Side-chain substitutions in a minibinder against a Calidithermus Roadblock/LAMTOR2 domain-containing protein

Target sequence: MLKPGLEPLLSPFLDKPEVETAMVIGPGGAMLGQVGQMPPDPEVFTVYCRTLFSIAGVLGERTGYSTLDGLILEYRGHQLIFNRINTDHSLVLVVRGSGQLGVLRYLVQRQLPQIVEHLA

Starting sequence of the 90-residue binder: MKEKIKKLMRLVRKYIKENPNAGPVGPLIEGVVEVYLVIPVVEKGEKPSKSGIMFMKRFIRVFMRLYKDNPEIQEILKFFKEIVEEAEAQ

The predicted pose of the binder on its target:
Amino acid sequence: MLKPGLEPLLSPFLDKPEVETAMVIGPGGAMLGQVGQMPPDPEVFTVYCRTLFSIAGVLGERTGYSTLDGLILEYRGHQLIFNRINTDHSLVLVVRGSGQLGVLRYLVQRQLPQIVEHLA
Amino acid sequence: MKEKIKKLMRLVRKYIKENPNAGPVGPLIEGVVEVYLVIPVVEKGEKPSKSGIMFMKRFIRVFMRLYKDNPEIQEILKFFKEIVEEAEAQ
């Protein structure tokens, strides 16, 4: 189910040309909003993203660390940048190349509070 | 319910051991079963969350499609689906 009003909050990520897609994965692994290039086979993509973020979160639980706030996957030609919105929602950026992580983190910090409020 | 979940995990781990070159499917199923069934139900004695049940159903559907030609994975996912449906009904 798409969440109304979410995609305008994601559109600023596309101001950076290296960002191919920005999406929110919500309860049950559903894609609630997406801007930019749709990943190939989007349901498979969102299932893998939720699986990886969930398993990474268990590492924190098993070791007594706090809540997992983010995860960065660095491939040779792309990066996937995950940010926790809340228990059931994650922001995922697909970035071409090796991107400037500092700039992307700043943009996430600017947009994330509005996304959090919208999904609250 | 706990005993069925433990049996599911044993089946997944048996598949992993018997198919060391089959890629990530076994370990991925193992991880999802651990996160969404073993930890909340077996270890904590809780029910799976509504969001967790929804995700497990989606994961199973996707992986049944991806591995439609692997009868061992199909049998594991069918048992996984039965457990999720039973947990949802409680």

The site on the target comprised a helical surface running from Glu43 to Arg62, an adjoining turn from Pro27 to Ala30, and the loop residues Asp41 and Asp88. Helix 2 of the binder lay along the target from Tyr48 to Arg62, while helix 3 covered the turn and the region around Val47. Structures and binding changes alike were computed rather than measured, and reflect how a predictive model rated each interface. Each candidate was made from, and compared with, the best design up to that point, termed the template.

1. In comparison with the template, the binder carrying Y36V showed a predicted loss of affinity. In helix 2, Tyr36 had rested against target Ser54 and formed a hydrogen bond to it. Valine, short and without a hydroxyl, probably could not reach, and kept no stable contact. Binder residues Met54, Phe55 and Arg58 also each lost a contact.

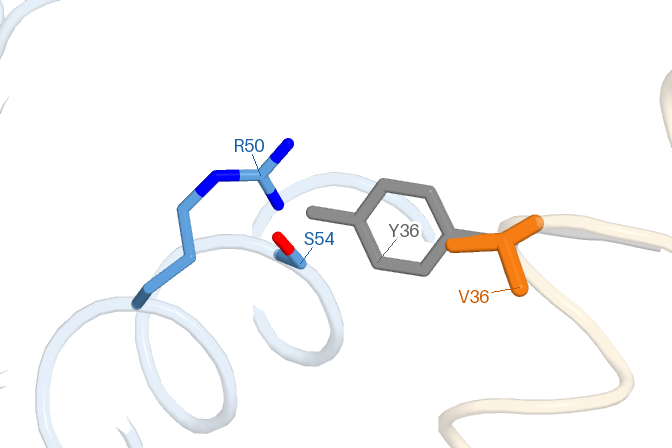
Y36V near target Arg50 and Ser54, with the old side chain in gray, the new one in orange and target residues in blue. In every panel, a dashed line is a polar contact in that particular model; a bond that most other predictions lack is treated as absent in the text.

2. In silico, G31N/F59Y lowered the expected affinity. Asn31 in helix 2 settled against target Ile55, which glycine had only grazed, and Tyr59 in helix 3 kept the phenylalanine's contact with target Val47. Binder Val35, however, lost its hold on Ser54 and Ile55. Both substitutions brought polar groups toward nonpolar side chains, a possible cost, but their effects could not be separated.

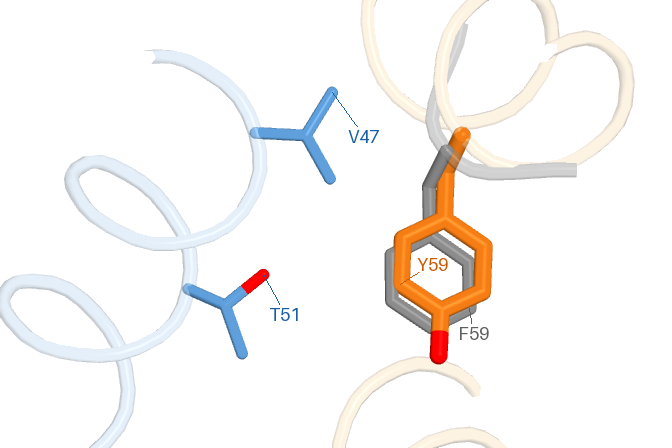
F59Y with target Val47 and Thr51.

3. The prediction was that Y36H, if tested, would come out behind the template. Histidine scarcely reached target Ser54 and did not reproduce the tyrosine's hydrogen bond, while binder Val35 parted from target Ile55. Together with the valine result, this suggested that position 36 needed the length of tyrosine as well as a polar ring.

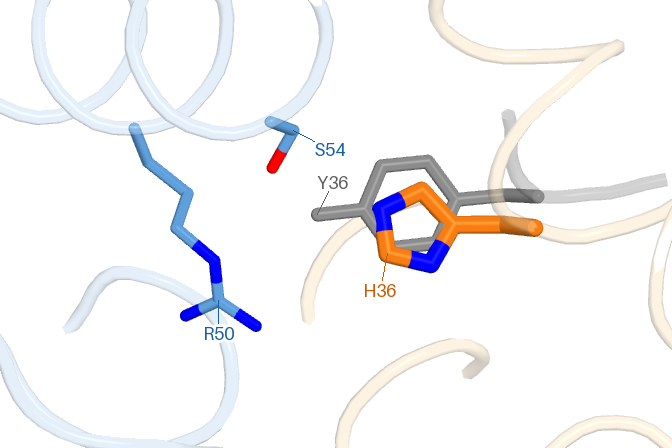
Y36H with target Arg50 and Ser54.

4. Predicted binding by the S51D variant surpassed that of the template. In helix 3, Ser51 had touched target Pro27 and formed hydrogen bonds to Asp88 and the Gly28 backbone. Aspartate kept the backbone bond and added a salt bridge to target Arg50, which also gained a hydrogen bond from binder Tyr36. These links apparently outweighed the like charge of Asp88, against which Asp51 now lay. S51D was carried forward.

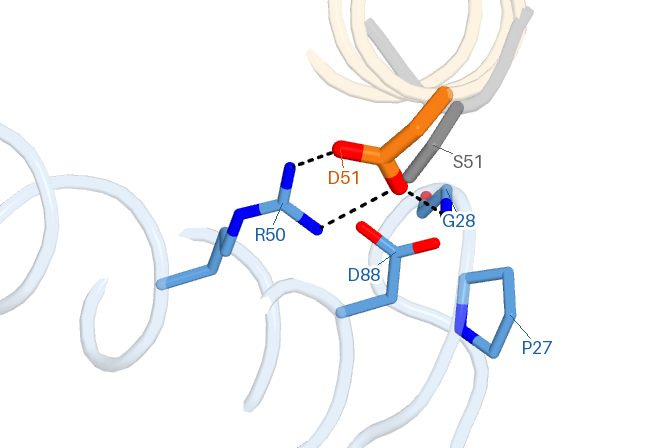
S51D with target Pro27, Gly28, Arg50 and Asp88.

5. Relative to the new template, the binder carrying I39M showed essentially no change in predicted affinity. In helix 2, Ile39 had lain against target Val58 and Arg62, and methionine retained both while extending to Glu61. Either hydrophobic side chain seemed adequate for covering the valine and the aliphatic part of the arginine. Isoleucine was kept.

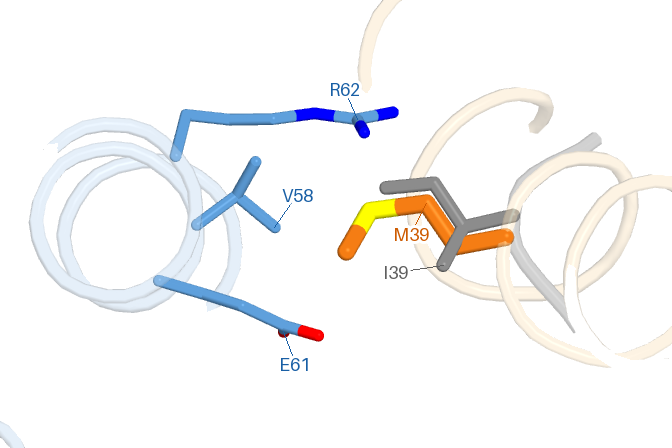
I39M with target Val58, Glu61 and Arg62.

6. M54P was computed to lower affinity sharply. Met54 in helix 3 had covered target Pro27 and Gly28, whereas proline met only Gly28, although binder Asp51 picked up a contact with Pro27. So small a change in contacts hardly accounted for the loss. Proline lacks a backbone amide hydrogen and may have distorted the helix where it met the target's turn.

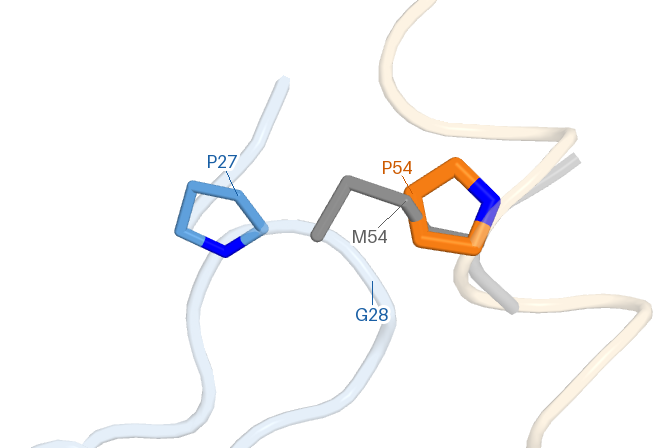
M54P with target Pro27 and Gly28.

7. If tested, D51W was expected to fall far behind the template. Tryptophan leaned on target Pro27 but gave up the salt bridge to Arg50 and the hydrogen bond to the Gly28 backbone. Binder Met54 and Arg58 also lost contacts with Gly28 and Ala30, respectively. The position appeared to suit a small polar side chain, since both serine and aspartate had bonded to that backbone.

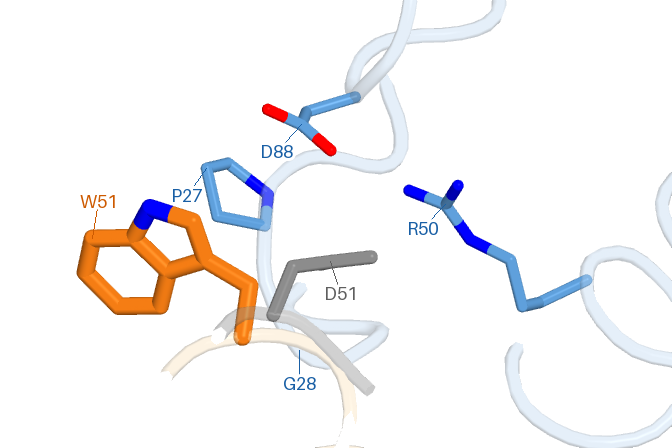
D51W with target Pro27, Gly28, Arg50 and Asp88.

8. Modelled binding by the V35E/A87L variant trailed that of the template by a wide margin. In helix 2, Val35 had contacted target Ser54, Ile55 and Val58, of which glutamate retained only Val58. Position 87, in helix 4, had no lasting contact with the target as either residue. A charge on this largely nonpolar patch was the likelier cause, although an indirect effect of A87L was not excluded.

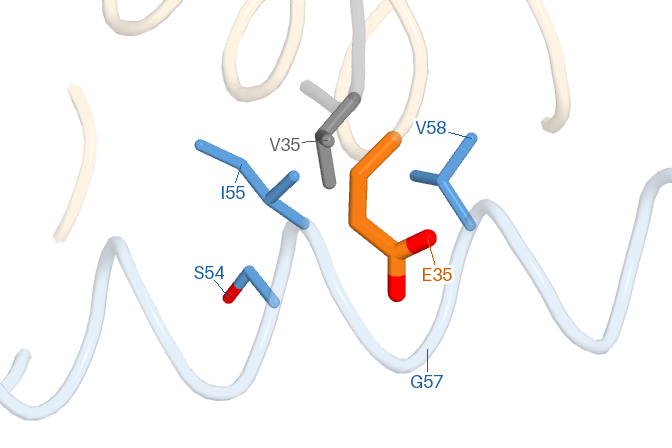
V35E with target Ser54, Ile55, Gly57 and Val58.

9. Compared with the template, the binder carrying Y36I/F63H showed lower predicted affinity. Isoleucine lost the tyrosine's hydrogen bond to target Arg50 and its contact with Ser54. His63 in helix 3 stayed against target Tyr48, as phenylalanine had, and added a hydrogen bond to it. Elsewhere, binder Ile39 and Met54 each lost a contact, and Phe55 exchanged target Val47 for Thr51. The result agreed with the earlier replacements of Tyr36 but left the effect of F63H unresolved.

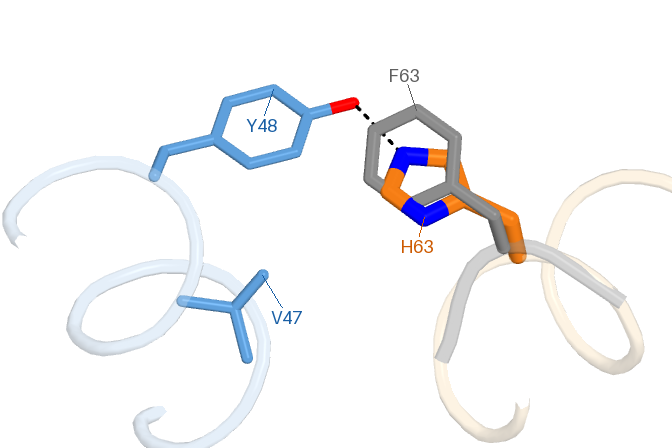
F63H with target Val47 and Tyr48.

10. In silico, M54H/F55L greatly reduced the expected affinity. These neighbours in helix 3 had together covered target Pro27, Gly28, Val47 and Arg50. The variant could not be placed on the target with confidence, so its contacts could not be read. Less hydrophobic cover over the turn was a plausible explanation, though neither substitution could be singled out.

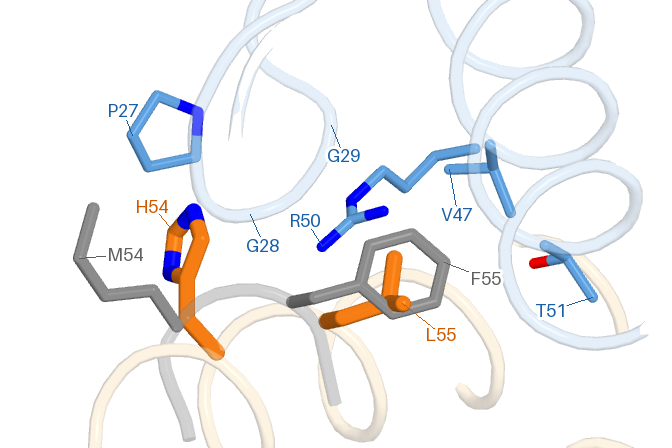
M54H/F55L with target Pro27, Gly28, Val47 and Arg50.

11. F55W was predicted to come out far behind the template in a test. Phe55 had sat among target Gly28, Val47 and Arg50, and with tryptophan in its place no reliable bound arrangement emerged. The larger indole ring may not have fitted between the target's turn and helix, but there were no dependable contacts to confirm this.

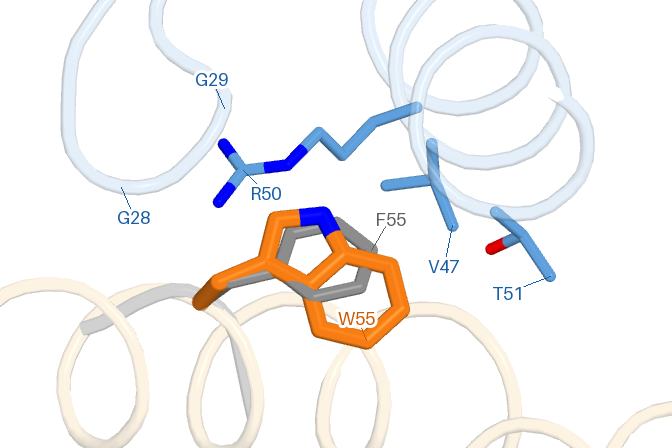
F55W with target Gly28, Val47 and Arg50.

12. Computed binding by the R58F variant fell short of that of the template. In helix 3, Arg58 had formed a salt bridge with target Glu43 and a hydrogen bond to the Gly28 backbone, while lying along Gly29, Ala30 and Val47. Phenylalanine touched Gly29, Glu43 and Val47 but could make neither polar bond, and binder Val62 lost its contact with Glu43. Nonpolar contact alone apparently did not replace the guanidinium group.

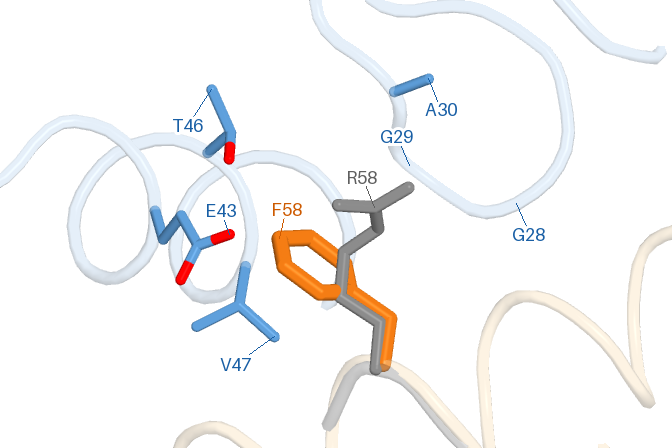
R58F with target Gly28, Gly29, Ala30, Glu43 and Val47.

13. Against the template, the binder carrying R61K showed about the same predicted affinity. Lysine preserved the salt bridge that Arg61 had made from helix 3 to target Glu43, suggesting that either long, positively charged side chain could serve here. The template retained arginine.

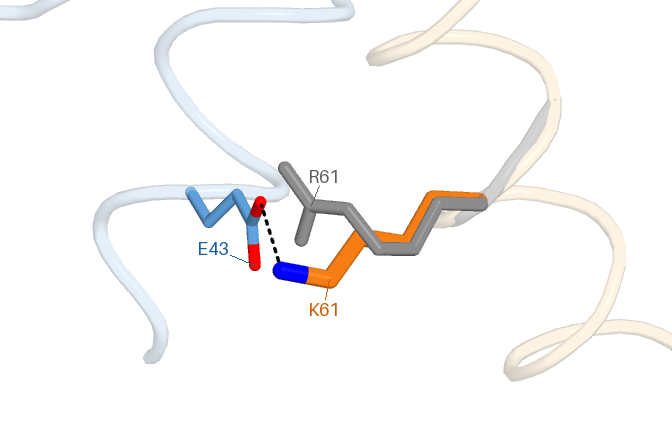
R61K with target Glu43.

14. In the calculations, F59V lowered affinity. Phe59 had rested on target Val47, which the shorter valine only brushed, and binder Val35 lost its contact with target Ile55. The ring probably supplied the reach needed to cover Val47. Tyrosine had also reached it in candidate 2, where a second substitution obscured the cause of the predicted loss.

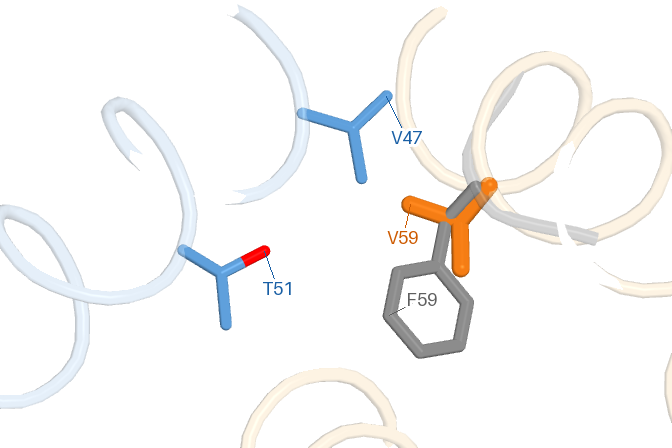
F59V with target Val47 and Thr51.

15. Were E43S tested, it would be expected to finish behind the template. The binder's Glu43, in helix 2, had formed a salt bridge with target Arg62. Serine, short and uncharged, made no persistent contact, and binder Ile39 also came away from Arg62. The salt bridge may therefore have helped to hold the arginine against the binder.

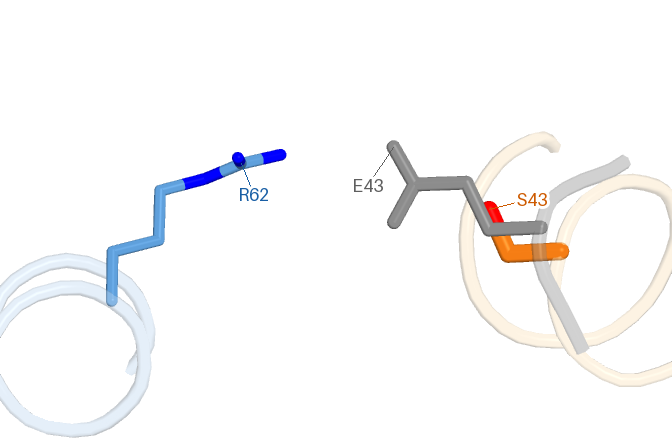
E43S with target Arg62.

16. Predicted binding by the V35Y variant exceeded that of the template. Tyrosine kept the valine's contacts with target Ser54 and Val58 and exchanged Ile55 for Gly57. Glycine leaves an open patch on a helix, which a flat ring could plausibly cover. New contacts also formed from binder Glu34, Ile39 and Phe63 to target Val58, Glu61 and Val47, respectively. V35Y joined S51D in the template.

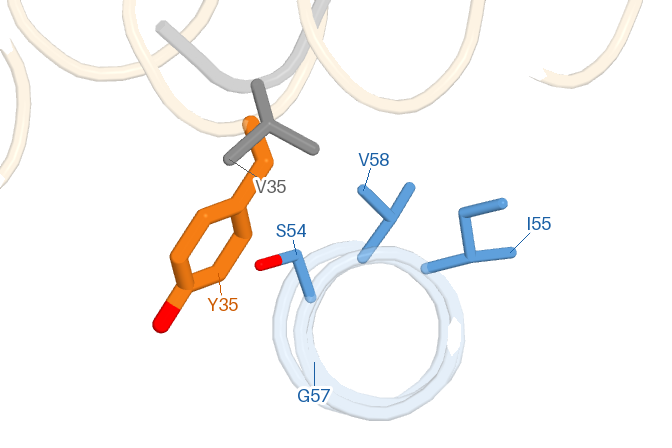
V35Y with target Ser54, Ile55, Gly57 and Val58.

17. In comparison with this template, the binder carrying Y35N/F63M showed a large predicted loss of affinity. Asparagine retained target Val58 but not Ser54 or Gly57, and methionine retained Tyr48 but not Val47. The contacts recently gained by binder Glu34 and Ile39 also disappeared. Both substitutions removed an aromatic ring and reduced the surface covered, so either could have contributed.

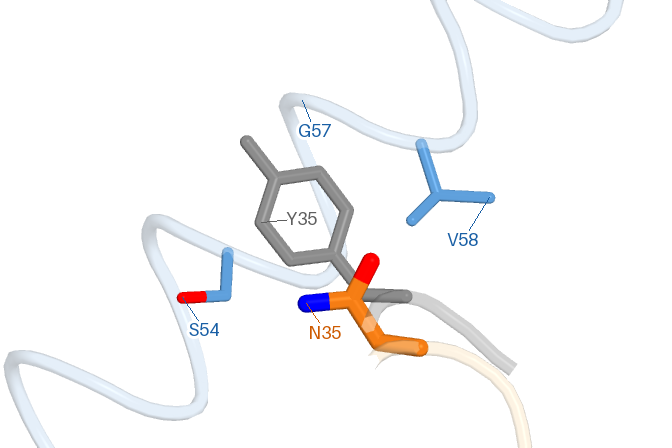
Y35N with target Ser54, Gly57 and Val58.

18. In silico, L28Y/K44R raised the expected affinity. In helix 2, Leu28 had contacted target Tyr48 and Thr51, and tyrosine extended this to Leu52 and Ile55. Arg44, in the same helix, kept the lysine's salt bridge to target Glu61. The broader hydrophobic contact of Tyr28 was the more evident explanation, but neither substitution was examined alone. Both were adopted.

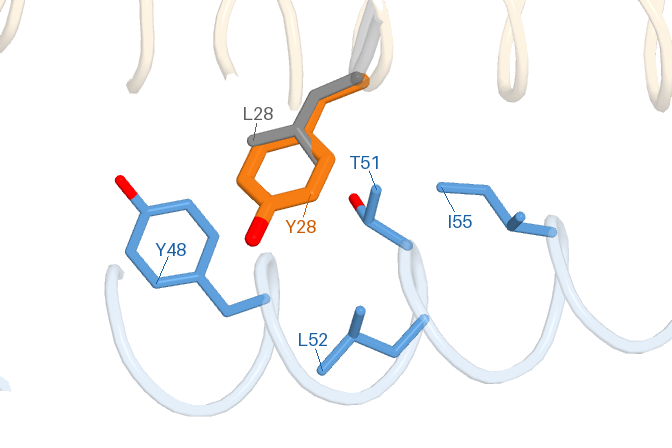
L28Y with target Tyr48, Thr51, Leu52 and Ile55.

The best design overall was candidate 18, which carried L28Y/V35Y/K44R/S51D. Its interface was modelled with confidence, and its predicted binding was far better than that of the starting design.

Final sequence: MKEKIKKLMRLVRKYIKENPNAGPVGPYIEGVVEYYLVIPVVERGEKPSKDGIMFMKRFIRVFMRLYKDNPEIQEILKFFKEIVEEAEAQ

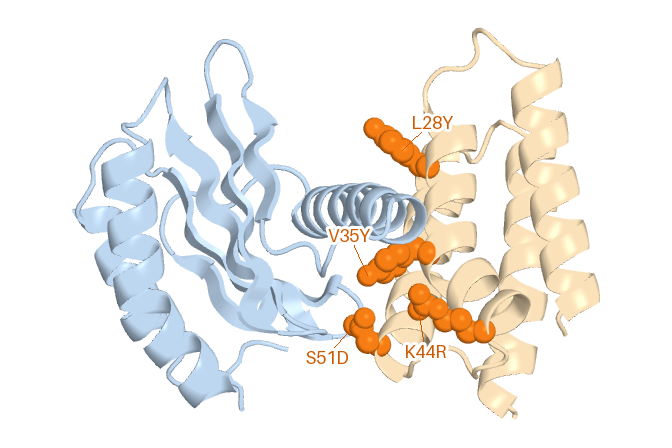
The final complex, with the target in pale blue, the binder in pale orange and the side chains that differ from the start as orange spheres.

Taken together, the predictions favored broad, mostly aromatic cover of the target's helical surface. On binder helix 2, this meant tyrosine at 35 over target Ser54, Gly57 and Val58, and tyrosine at 36 to form hydrogen bonds with Arg50 and Ser54. Isoleucine or methionine served at 39, and tyrosine at 28 was supported only in combination with K44R. On helix 3, the preferred design kept methionine at 54 over the target's turn and phenylalanine at 55, 59 and 63 around Val47.

Around this core, the predictions favored complementary charges: aspartate at binder position 51 for target Arg50, glutamate at 43 for target Arg62, and a basic residue at 44 for target Glu61. Target Glu43 was well matched by arginine at 58 and either arginine or lysine at 61. Binder residues 51 and 58 also bonded to the backbone of target Gly28.

The predictions argued against shorter side chains at binder positions 36 and 59, tryptophan at 51 or 55, proline at 54, and removal of the charge at 43 or 58. Glutamate and asparagine at 35 also appeared best avoided, although each was seen only alongside another substitution.